# Editing a minibinder against an Amanita thiersii lectin domain

The target is a ricin B lectin domain-containing protein from Amanita thiersii Skay4041.

Target sequence: MPNSSIPTGEYLIRNVRQGNLAFVEDNNERTPLTANYSTSSFYERWNVISLGNGYYNILNVGSNTYANTGNRAKVGDGVEGVHGKPQQFDISETRVSGQYTIMTTDTRLYWTMLDNQIKTPITLSDVPTDPRSWWIFERRR

Starting binder: LRELMRLRQRLVRDINRGNYRAATEDARRILRVLERIARRSGSSIIRSTVRMFRRALERIESGLVSQFMLQYLARLAEIILEMMRQ

Predicted starting complex, target first:
């Protein structure tokens, strides 16, 4: 089978290595995305919206903010929730079925969760082959 | 580095006591130390983490203070301490 694309839907976005979720605490502009345990909160749920070209917008259900790194992000920069400003991310399956990278299209940097501590920022890495940069999209709807 | 450890401990204590004005002052002192570290560091991750700290503190000082944002600052300082011990 070819690599599966993620259909538009609502998901938890779980880090493969760390086991924790991508989370945004509130709906304030530029609140950082961080690691969190599952709490059944809408702030850990994401509308993952296919744009039909292998690119996606990623919109938090609880905060109604888009994941956004800004333009020309650098290694180690964070991901933030912003209102009304979607960013295109490439979501591509890794060599492991069901596990995906999330990559900035302009700088080709990957969402990563460096450890499993609560409030650890989701940051950008240039290493696509590390399971800390791999994610599982767990369908909620 | 001992200074950063002491300041982080003080920040955490002030957060736990609910003294957000004191916690914000602790964070300002921490930022001054972090900026010295960033200027001497060849690590892009350390520099990016310090940028994240500065941006979060700016938001707190503009009036968006919360327990979450102060705890996030404490976490960023801890990350830098962990990186420097290696």
């Amino acid at each position: 089978m070819p690599n599966s694309s993620i259909p538009t839907g609502e998901y938890l976005i779980r880090n493969v290595r760390q086991g924790n979720l991508a989370f945004v605490e509130d709906n304030n502009e530029r609140t950082p995305l961080t690691a969190n345990y599952s709490t059944s909160s809408f702030y850990e749920r994401w509308n993952v919206i296919s744009l039909g070209n292998g690119y996606y917008n990623i919109l938090n259900v609880g905060s109604n903010t888009y994941a956004n790194t800004g333009n020309r992000a650098k290694v180690g920069d964070g991901v933030e929730g912003v209102h009304g400003k979607p960013q295109q991310f490439d979501i591509s399956e890794t060599r492991v079925s069901g596990q995906y990278t999330i990559m900035t299209t302009d700088t080709r940097l990957y969402w990563t969760m460096l450890d499993n501590q609560i409030k650890t920022p989701i940051t950008l890495s240039d290493v696509p082959t590390d399971p800390r940069s791999w994610w599982i999209f767990e369908r909620r709807r | 580095l001992r200074e950063l450890m002491r300041l982080r401990q003080r920040l955490v204590r002030d957060i736990n006591r609910g003294n957000y004005r004191a916690a914000t002052e602790d964070a300002r002192r921490i930022l001054r130390v972090l900026e010295r570290i960033a200027r001497r560091s060849g690590s892009s991750i350390i520099r990016s983490t310090v940028r994240m700290f500065r941006r979060a503190l700016e938001r707190i000082e503009s009036g968006l203070v919360s327990q979450f944002m102060l705890q996030y600052l404490a976490r960023l300082a801890e990350i830098i301490l962990e990186m420097m011990r290696q």

Every structure and binding outcome here is a computed prediction, and none has been measured in an assay.

## Tyr72Met

In the Tyr72Met variant, predicted recognition of the target is far poorer. Tyr72, on the binder's fourth helix, rests against the target's Pro32, Thr34 and Pro121, whereas methionine reaches only Pro32. Elsewhere, the binder's Met52 leaves target Thr123, its Arg55 loses a salt bridge to target Glu80, and its Ile79 leaves target Pro121.

Aromatic rings stack well against prolines, and a narrow, flexible chain probably cannot span the same surface. The starting design remains the current lead.

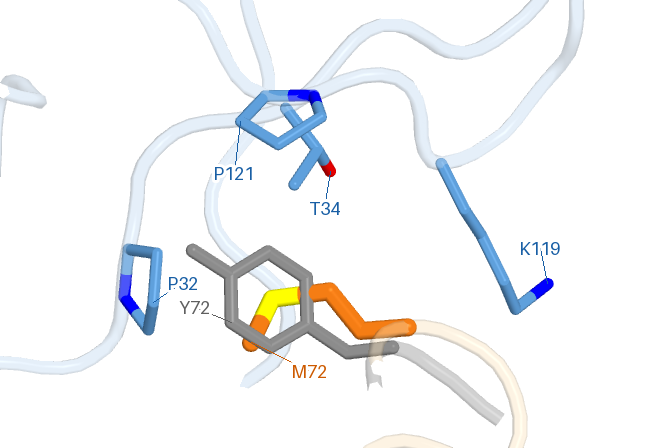
Tyr72Met near target Pro32, Thr34, Lys119 and Pro121, with the old side chain in gray, the new one in orange and target residues in blue. Each close-up shows one of several predicted models, with close polar atoms joined by dashes; the text follows the consensus of the predictions, so the two can differ.

## Tyr72Phe/Arg75Glu/Glu82Arg

When you put Tyr72Phe/Arg75Glu/Glu82Arg into the binder, predicted affinity falls sharply. Phenylalanine keeps the contacts that tyrosine made, while the other edits swap charges along helix 4. Arg75 forms a salt bridge with target Asp115, hydrogen bonds to Thr120 and lies along Gln117 and Lys119. Glutamate loses the bridge, the hydrogen bond and the Lys119 contact, and brings a negative charge close to Asp115.

At binder position 82, arginine replaces a like-charge approach to Asp115 with a salt bridge, but the variant is not rescued. Losing Arg75 is a plausible cause, although the edits cannot be separated here. None is kept.

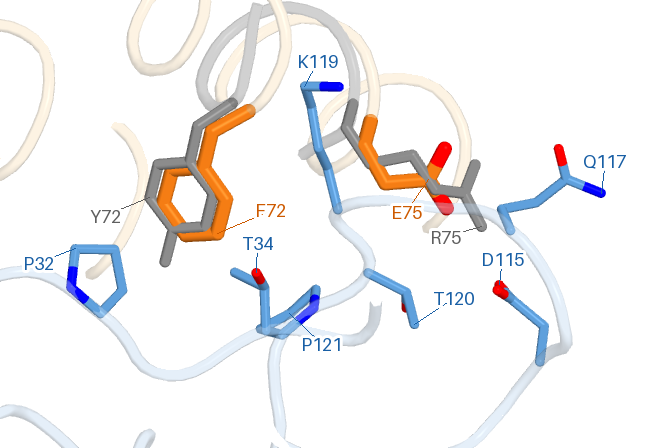
Arg75Glu and Tyr72Phe with target Pro32, Thr34, Asp115, Lys119, Thr120 and Pro121.

## Tyr72Leu

Carrying Tyr72Leu, the binder is predicted to bind far worse than the current lead. Like methionine, leucine touches target Pro32 but misses Thr34 and Pro121. The binder's Arg59 also loses its hydrogen bond to the backbone of target Glu29. With both a straight and a branched chain falling short, the site appears to need the reach of a ring as well as hydrophobicity. Tyr72 stays.

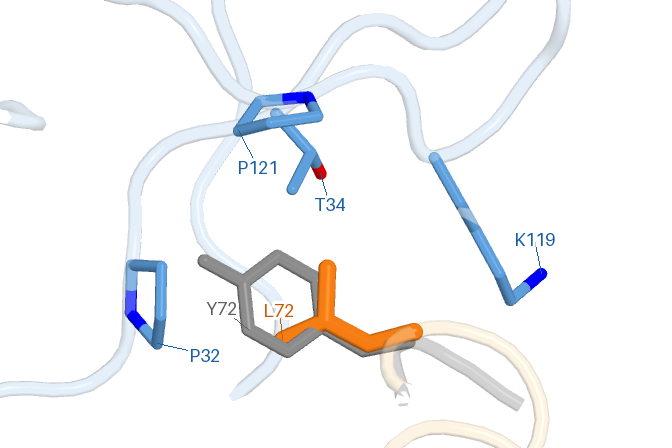
Tyr72Leu beside target Pro32, Thr34, Lys119 and Pro121.

## Ile79Val

Comparing Ile79Val with the current lead, predicted binding favors the lead by a wide margin. Ile79, on helix 4, touches target Pro121, and valine, one carbon shorter, makes no lasting contact. The binder's Met52 also comes away from Pro121, while its Arg75 settles against target Thr120. The shorter side chain may loosen the hydrophobic cluster around the proline, so that a small edit has a large effect. Ile79 is retained.

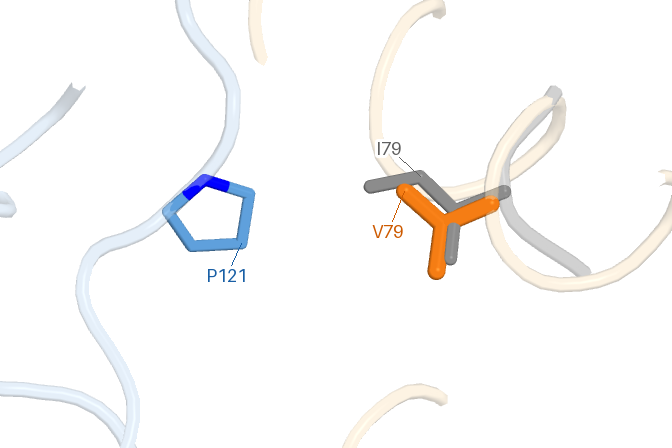
Ile79Val next to target Pro121.

## Met69Asp/Arg75Pro/Glu82Leu

The prediction for Met69Asp/Arg75Pro/Glu82Leu is severely impaired binding. The variant cannot be placed reliably on the target, so its contacts are unknown. In the lead, Met69 touches target Pro32, Arg75 engages the loop around Asp115, and Glu82 sits near that same aspartate.

Aspartate is a poor partner for a proline ring, and a proline at position 75 both removes the arginine and risks bending helix 4. Either could outweigh any relief from removing the charge at 82. The lead is unchanged.

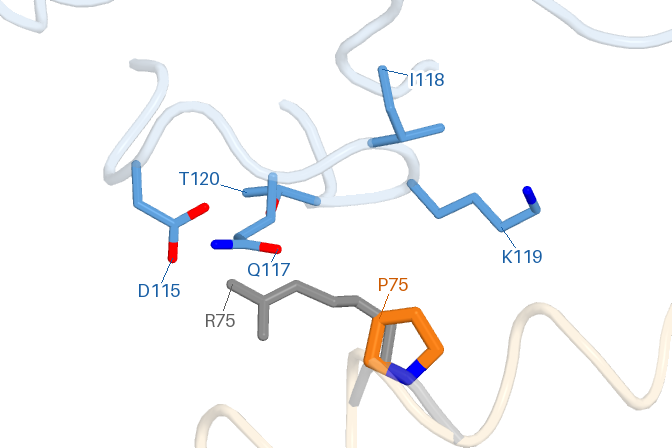
Arg75Pro, laid onto the earlier design's pose, with target Asp115, Gln117, Ile118, Lys119 and Thr120.

## Arg59His/Arg75Leu

In the Arg59His/Arg75Leu variant, computed recognition of the target is much poorer. Again, no trustworthy pose emerges. In the lead, Arg59 on helix 3 hydrogen bonds to the backbone of target Glu29 and leans against Arg30, which the shorter histidine may struggle to reach. Leucine suits a helix but cannot supply the salt bridge or hydrogen bond of Arg75. Either edit could be responsible, and both are dropped.

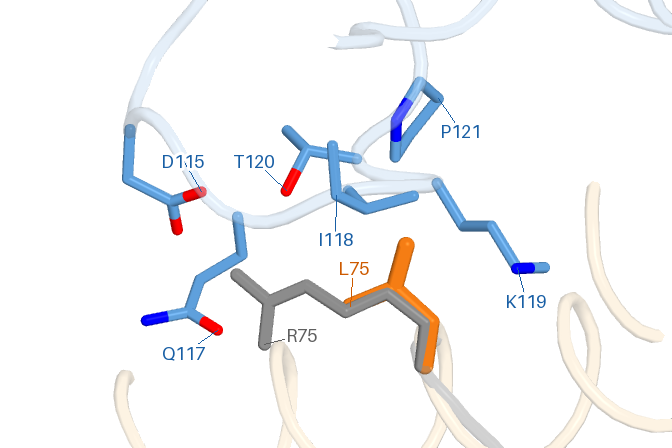
Arg75Leu, laid onto the earlier design's pose, with the target's Asp115 and Gln117 through Pro121.

## Thr49Met/Arg55Lys

With Thr49Met/Arg55Lys in the binder, predicted affinity rises. Both positions lie on helix 3. Thr49 has no regular contact with the target, while the longer methionine grazes its Leu114, Pro121 and Thr123. Lys55 does what arginine did, pairing with target Glu80 while sitting near the positively charged Arg30.

Methionine may extend the hydrophobic patch, or lysine may fit better between those charges, but neither edit is tested alone. This variant becomes the current lead.

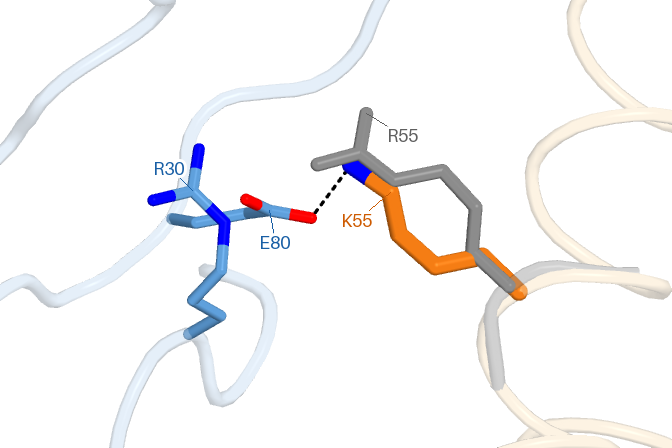
Arg55Lys with target Arg30 and Glu80.

## Met52Leu

With Met52Leu, the binder is expected to bind better than the current lead. In that lead, Met52 on helix 3 touches target Thr123, whereas leucine sits against Pro121. Nearby, the binder's Arg51 gains a hydrogen bond to the backbone of target Val75, and its Ser48 loses one to target Asp77.

Leucine is more compact and less flexible than methionine, which may let it fit more snugly beside the proline. The edit is carried forward into a new lead.

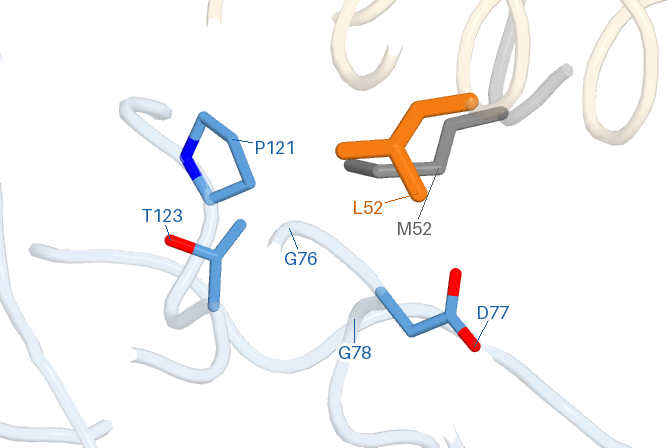
Met52Leu among target Gly76, Asp77, Gly78, Pro121 and Thr123.

## Ser62Asn/Ile80Val/Met83Gln

Between Ser62Asn/Ile80Val/Met83Gln and the current lead, the predicted advantage goes to the variant. Binder position 62 lies on helix 3, and 80 and 83 on helix 4. None holds a contact with the target before or after, so the contacts do not explain the gain. A change in how the helices sit together is one possibility. All three edits join the lead.

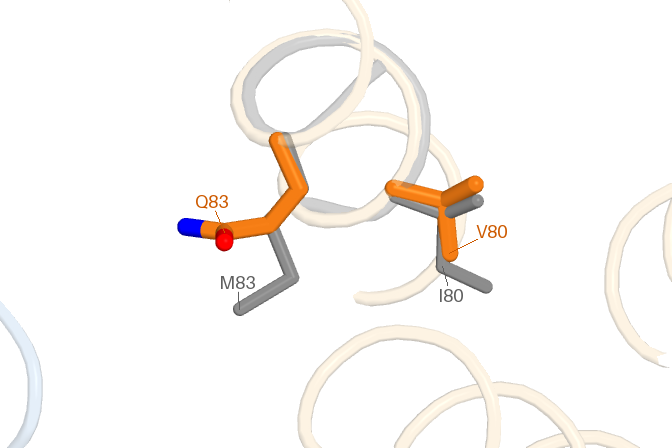
Met83Gln and Ile80Val, with no target residue close enough to be drawn.

## Ser48Leu/Arg51Tyr

Modelling Ser48Leu/Arg51Tyr gives greatly impaired binding. On helix 3, leucine touches target Gly76 just as serine did. Arg51 forms a salt bridge with target Asp77 and a hydrogen bond to the backbone of Val75. Tyrosine gives these up, instead lying against Asp77 and hydrogen bonding to it. The binder's Lys55 also loses its salt bridge to target Glu80.

Bulky groups against this loop may nudge the helix out of position, though the blame cannot be assigned to either edit. Neither is kept.

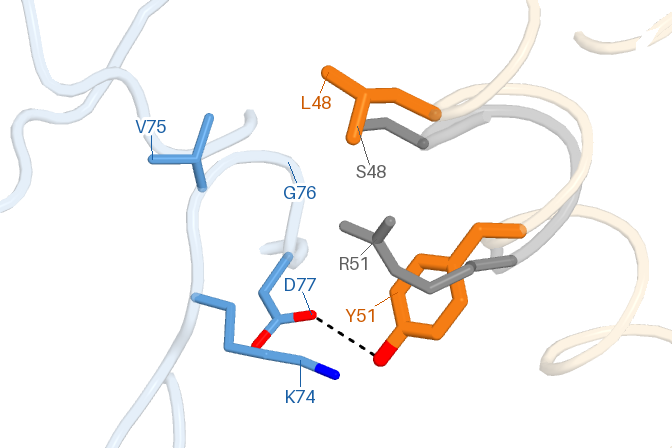
Arg51Tyr and Ser48Leu beside target Lys74, Val75, Gly76 and Asp77.

## Arg75Asn

In the Arg75Asn variant, predicted recognition is far weaker. Asparagine still touches target Lys119, but loses the salt bridge to Asp115, the hydrogen bond to Thr120 and the contact with Gln117. The binder's Gln71 also stops hydrogen bonding to Lys119.

This edit isolates position 75 and suggests that polarity alone is insufficient. The loop seems to need arginine's length and positive charge, consistent with the earlier glutamate, proline and leucine variants. Arg75 stays.

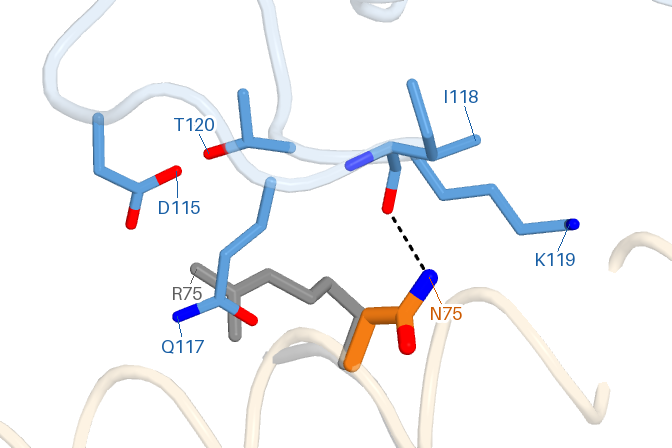
Arg75Asn with target Asp115, Gln117, Ile118, Lys119 and Thr120.

## Met49Pro/Leu52Met/Lys55Arg

When Met49Pro/Leu52Met/Lys55Arg goes into the binder, computed affinity drops steeply. In the current lead, Met49 rests on target Pro121, a contact that proline loses. Position 52 trades leucine's contact with target Asp77 for methionine's with Thr123, keeping Pro121. Arg55 only brushes target Glu80, where lysine formed a salt bridge, and the binder's Arg51 loses its bond to the target's Val75 backbone.

Proline may distort helix 3, but it arrives alongside two returns to starting residues, so its share of the loss is uncertain. The lead stands.

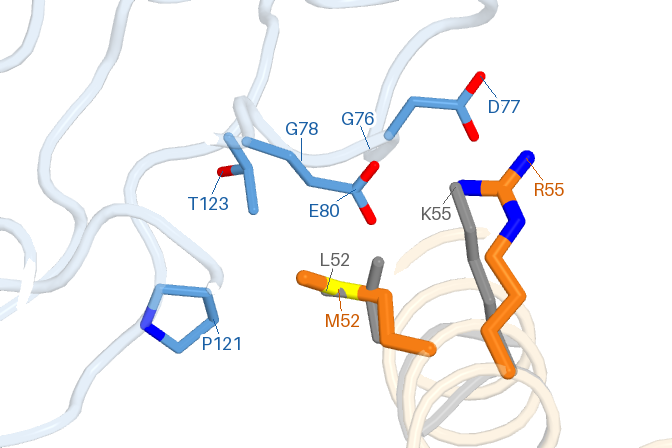
Leu52Met and Lys55Arg with target Gly76, Asp77, Gly78, Glu80, Pro121 and Thr123.

## Leu52Met/Lys55Arg/Met69Ser

Carrying Leu52Met/Lys55Arg/Met69Ser, the binder is predicted to bind worse than the current lead. Met52 again exchanges target Asp77 for Thr123, but this time Arg55 keeps the salt bridge to target Glu80. Serine at 69 loses methionine's contact with target Pro32.

Other binder residues shift too. Ser48 replaces Arg51 in bonding to the target's Val75 backbone, Arg59 moves its hydrogen bond from target Arg30 to Thr31, and Ile79 regains contact with target Pro121. The loss is milder than with the same reversions plus Met49Pro, which hints that the proline was costly, though Met69Ser clouds the comparison. These edits are discarded.

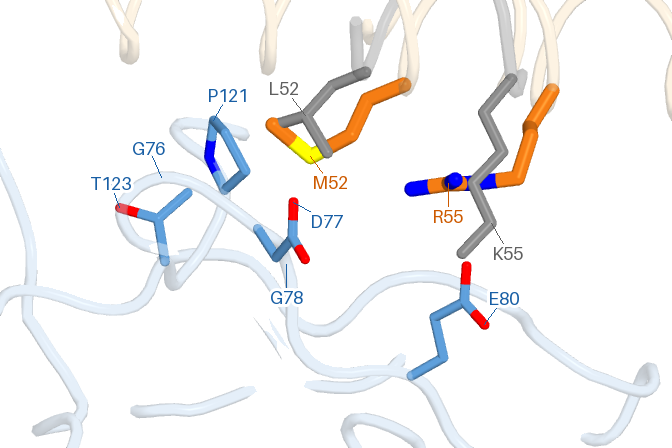
Leu52Met and Lys55Arg near target Gly76, Asp77, Gly78, Glu80, Pro121 and Thr123.

## Arg51Asp

Arg51Asp against the current lead is roughly a tie in predicted binding. The salt bridge to target Asp77 and the hydrogen bond to the Val75 backbone both vanish, and aspartate makes only glancing contact with target Lys74.

A salt bridge exposed to water can contribute little, and that may be the case here. The result also suggests that losing arginine's bonds does not by itself explain the Ser48Leu/Arg51Tyr outcome. With no gain, the lead keeps Arg51.

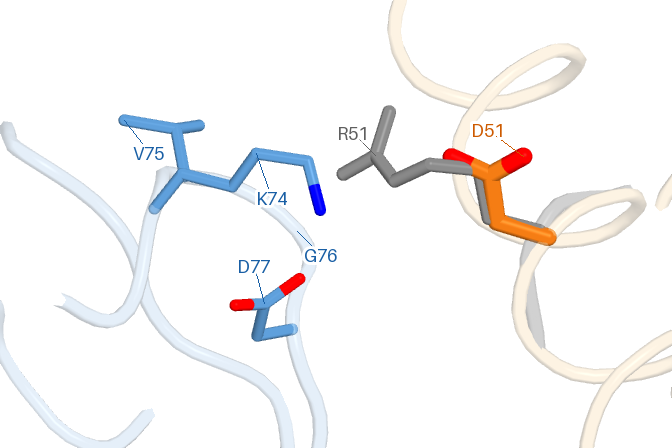
Arg51Asp beside target Lys74, Val75, Gly76 and Asp77.

## Phe68Trp

For Phe68Trp, the model predicts essentially unaltered binding. Phe68, on helix 4, lies against target Glu25, Thr31, Pro32 and Lys119. Tryptophan exchanges Thr31 for Thr34 and adds a hydrogen bond to Glu25. Meanwhile, the binder's Met69 loses target Pro32 and its Ser48 gains a bond to the backbone of target Gly76.

The site appears to have room for a larger ring, with gains and losses roughly cancelling. Phe68 remains in the lead.

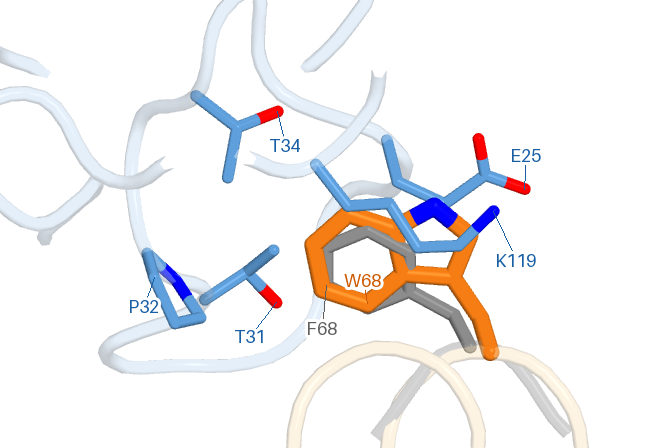
Phe68Trp with target Glu25, Thr31, Pro32, Thr34 and Lys119.

## Arg51Tyr/Phe68Arg

In the Arg51Tyr/Phe68Arg variant, predicted recognition is much poorer. Tyr51 only skims target Asp77, without arginine's bonds. Arg68 keeps contact with target Glu25 but leaves Thr31, Pro32 and Lys119. The binder's Gln71 loses its hydrogen bond to Lys119, while its Ser48 gains one to the target's Gly76 backbone.

Since position 51 tolerates aspartate, the missing ring at 68 is a reasonable suspect. However, both variants containing Tyr51 fare badly, so its bulk may also matter. Neither edit is adopted.

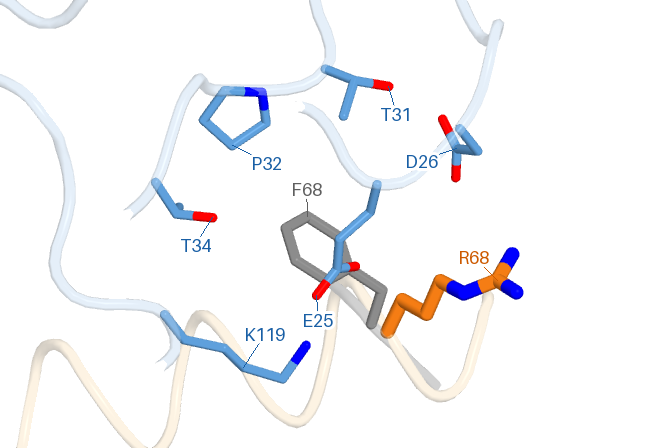
Phe68Arg with target Glu25, Asp26, Thr31, Pro32, Thr34 and Lys119.

## The final design

The best design carries Thr49Met/Met52Leu/Arg55Lys/Ser62Asn/Ile80Val/Met83Gln. It is predicted to bind far better than the starting binder, and its interface is modelled with confidence.

Final binder: LRELMRLRQRLVRDINRGNYRAATEDARRILRVLERIARRSGSSIIRSMVRLFRKALERIENGLVSQFMLQYLARLAEIVLEQMRQ

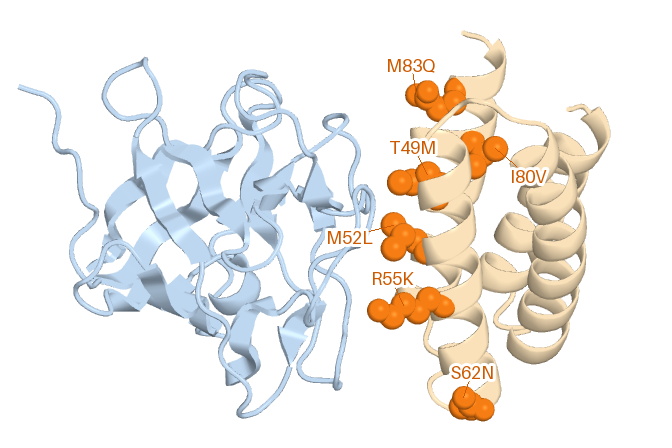
The whole final complex, with the target in pale blue, the binder in pale orange and side chains that differ from the start as orange spheres.

## What this target wants from a binder

On helix 4, the predictions favor keeping Tyr72 across the target's Pro32, Thr34 and Pro121, and Arg75 reaching its Asp115 and Thr120. Binder position 68 accommodates phenylalanine or tryptophan, while Met69 covers target Pro32 and Gln71 bonds to target Lys119. Isoleucine is preferred to valine at 79, even though it has no steady target contact in the final design.

On helix 3, they favor leucine at 52, which joins the binder's Met49 and Leu76 around target Pro121. Lys55 supplies a positive partner for target Glu80, and Arg59 bonds to the backbone of target Arg30, though neither is tested alone. Position 51 accepts arginine or aspartate. Away from the interface, Asn62, Val80 and Gln83 are favored as a group.

The predictions argue against methionine or leucine at binder position 72 and against replacing Arg75. With less certainty, because these edits come in combinations, they also discourage prolines within the contact helices, bulky residues at 48 and 51, arginine at 68, and short polar side chains at 69.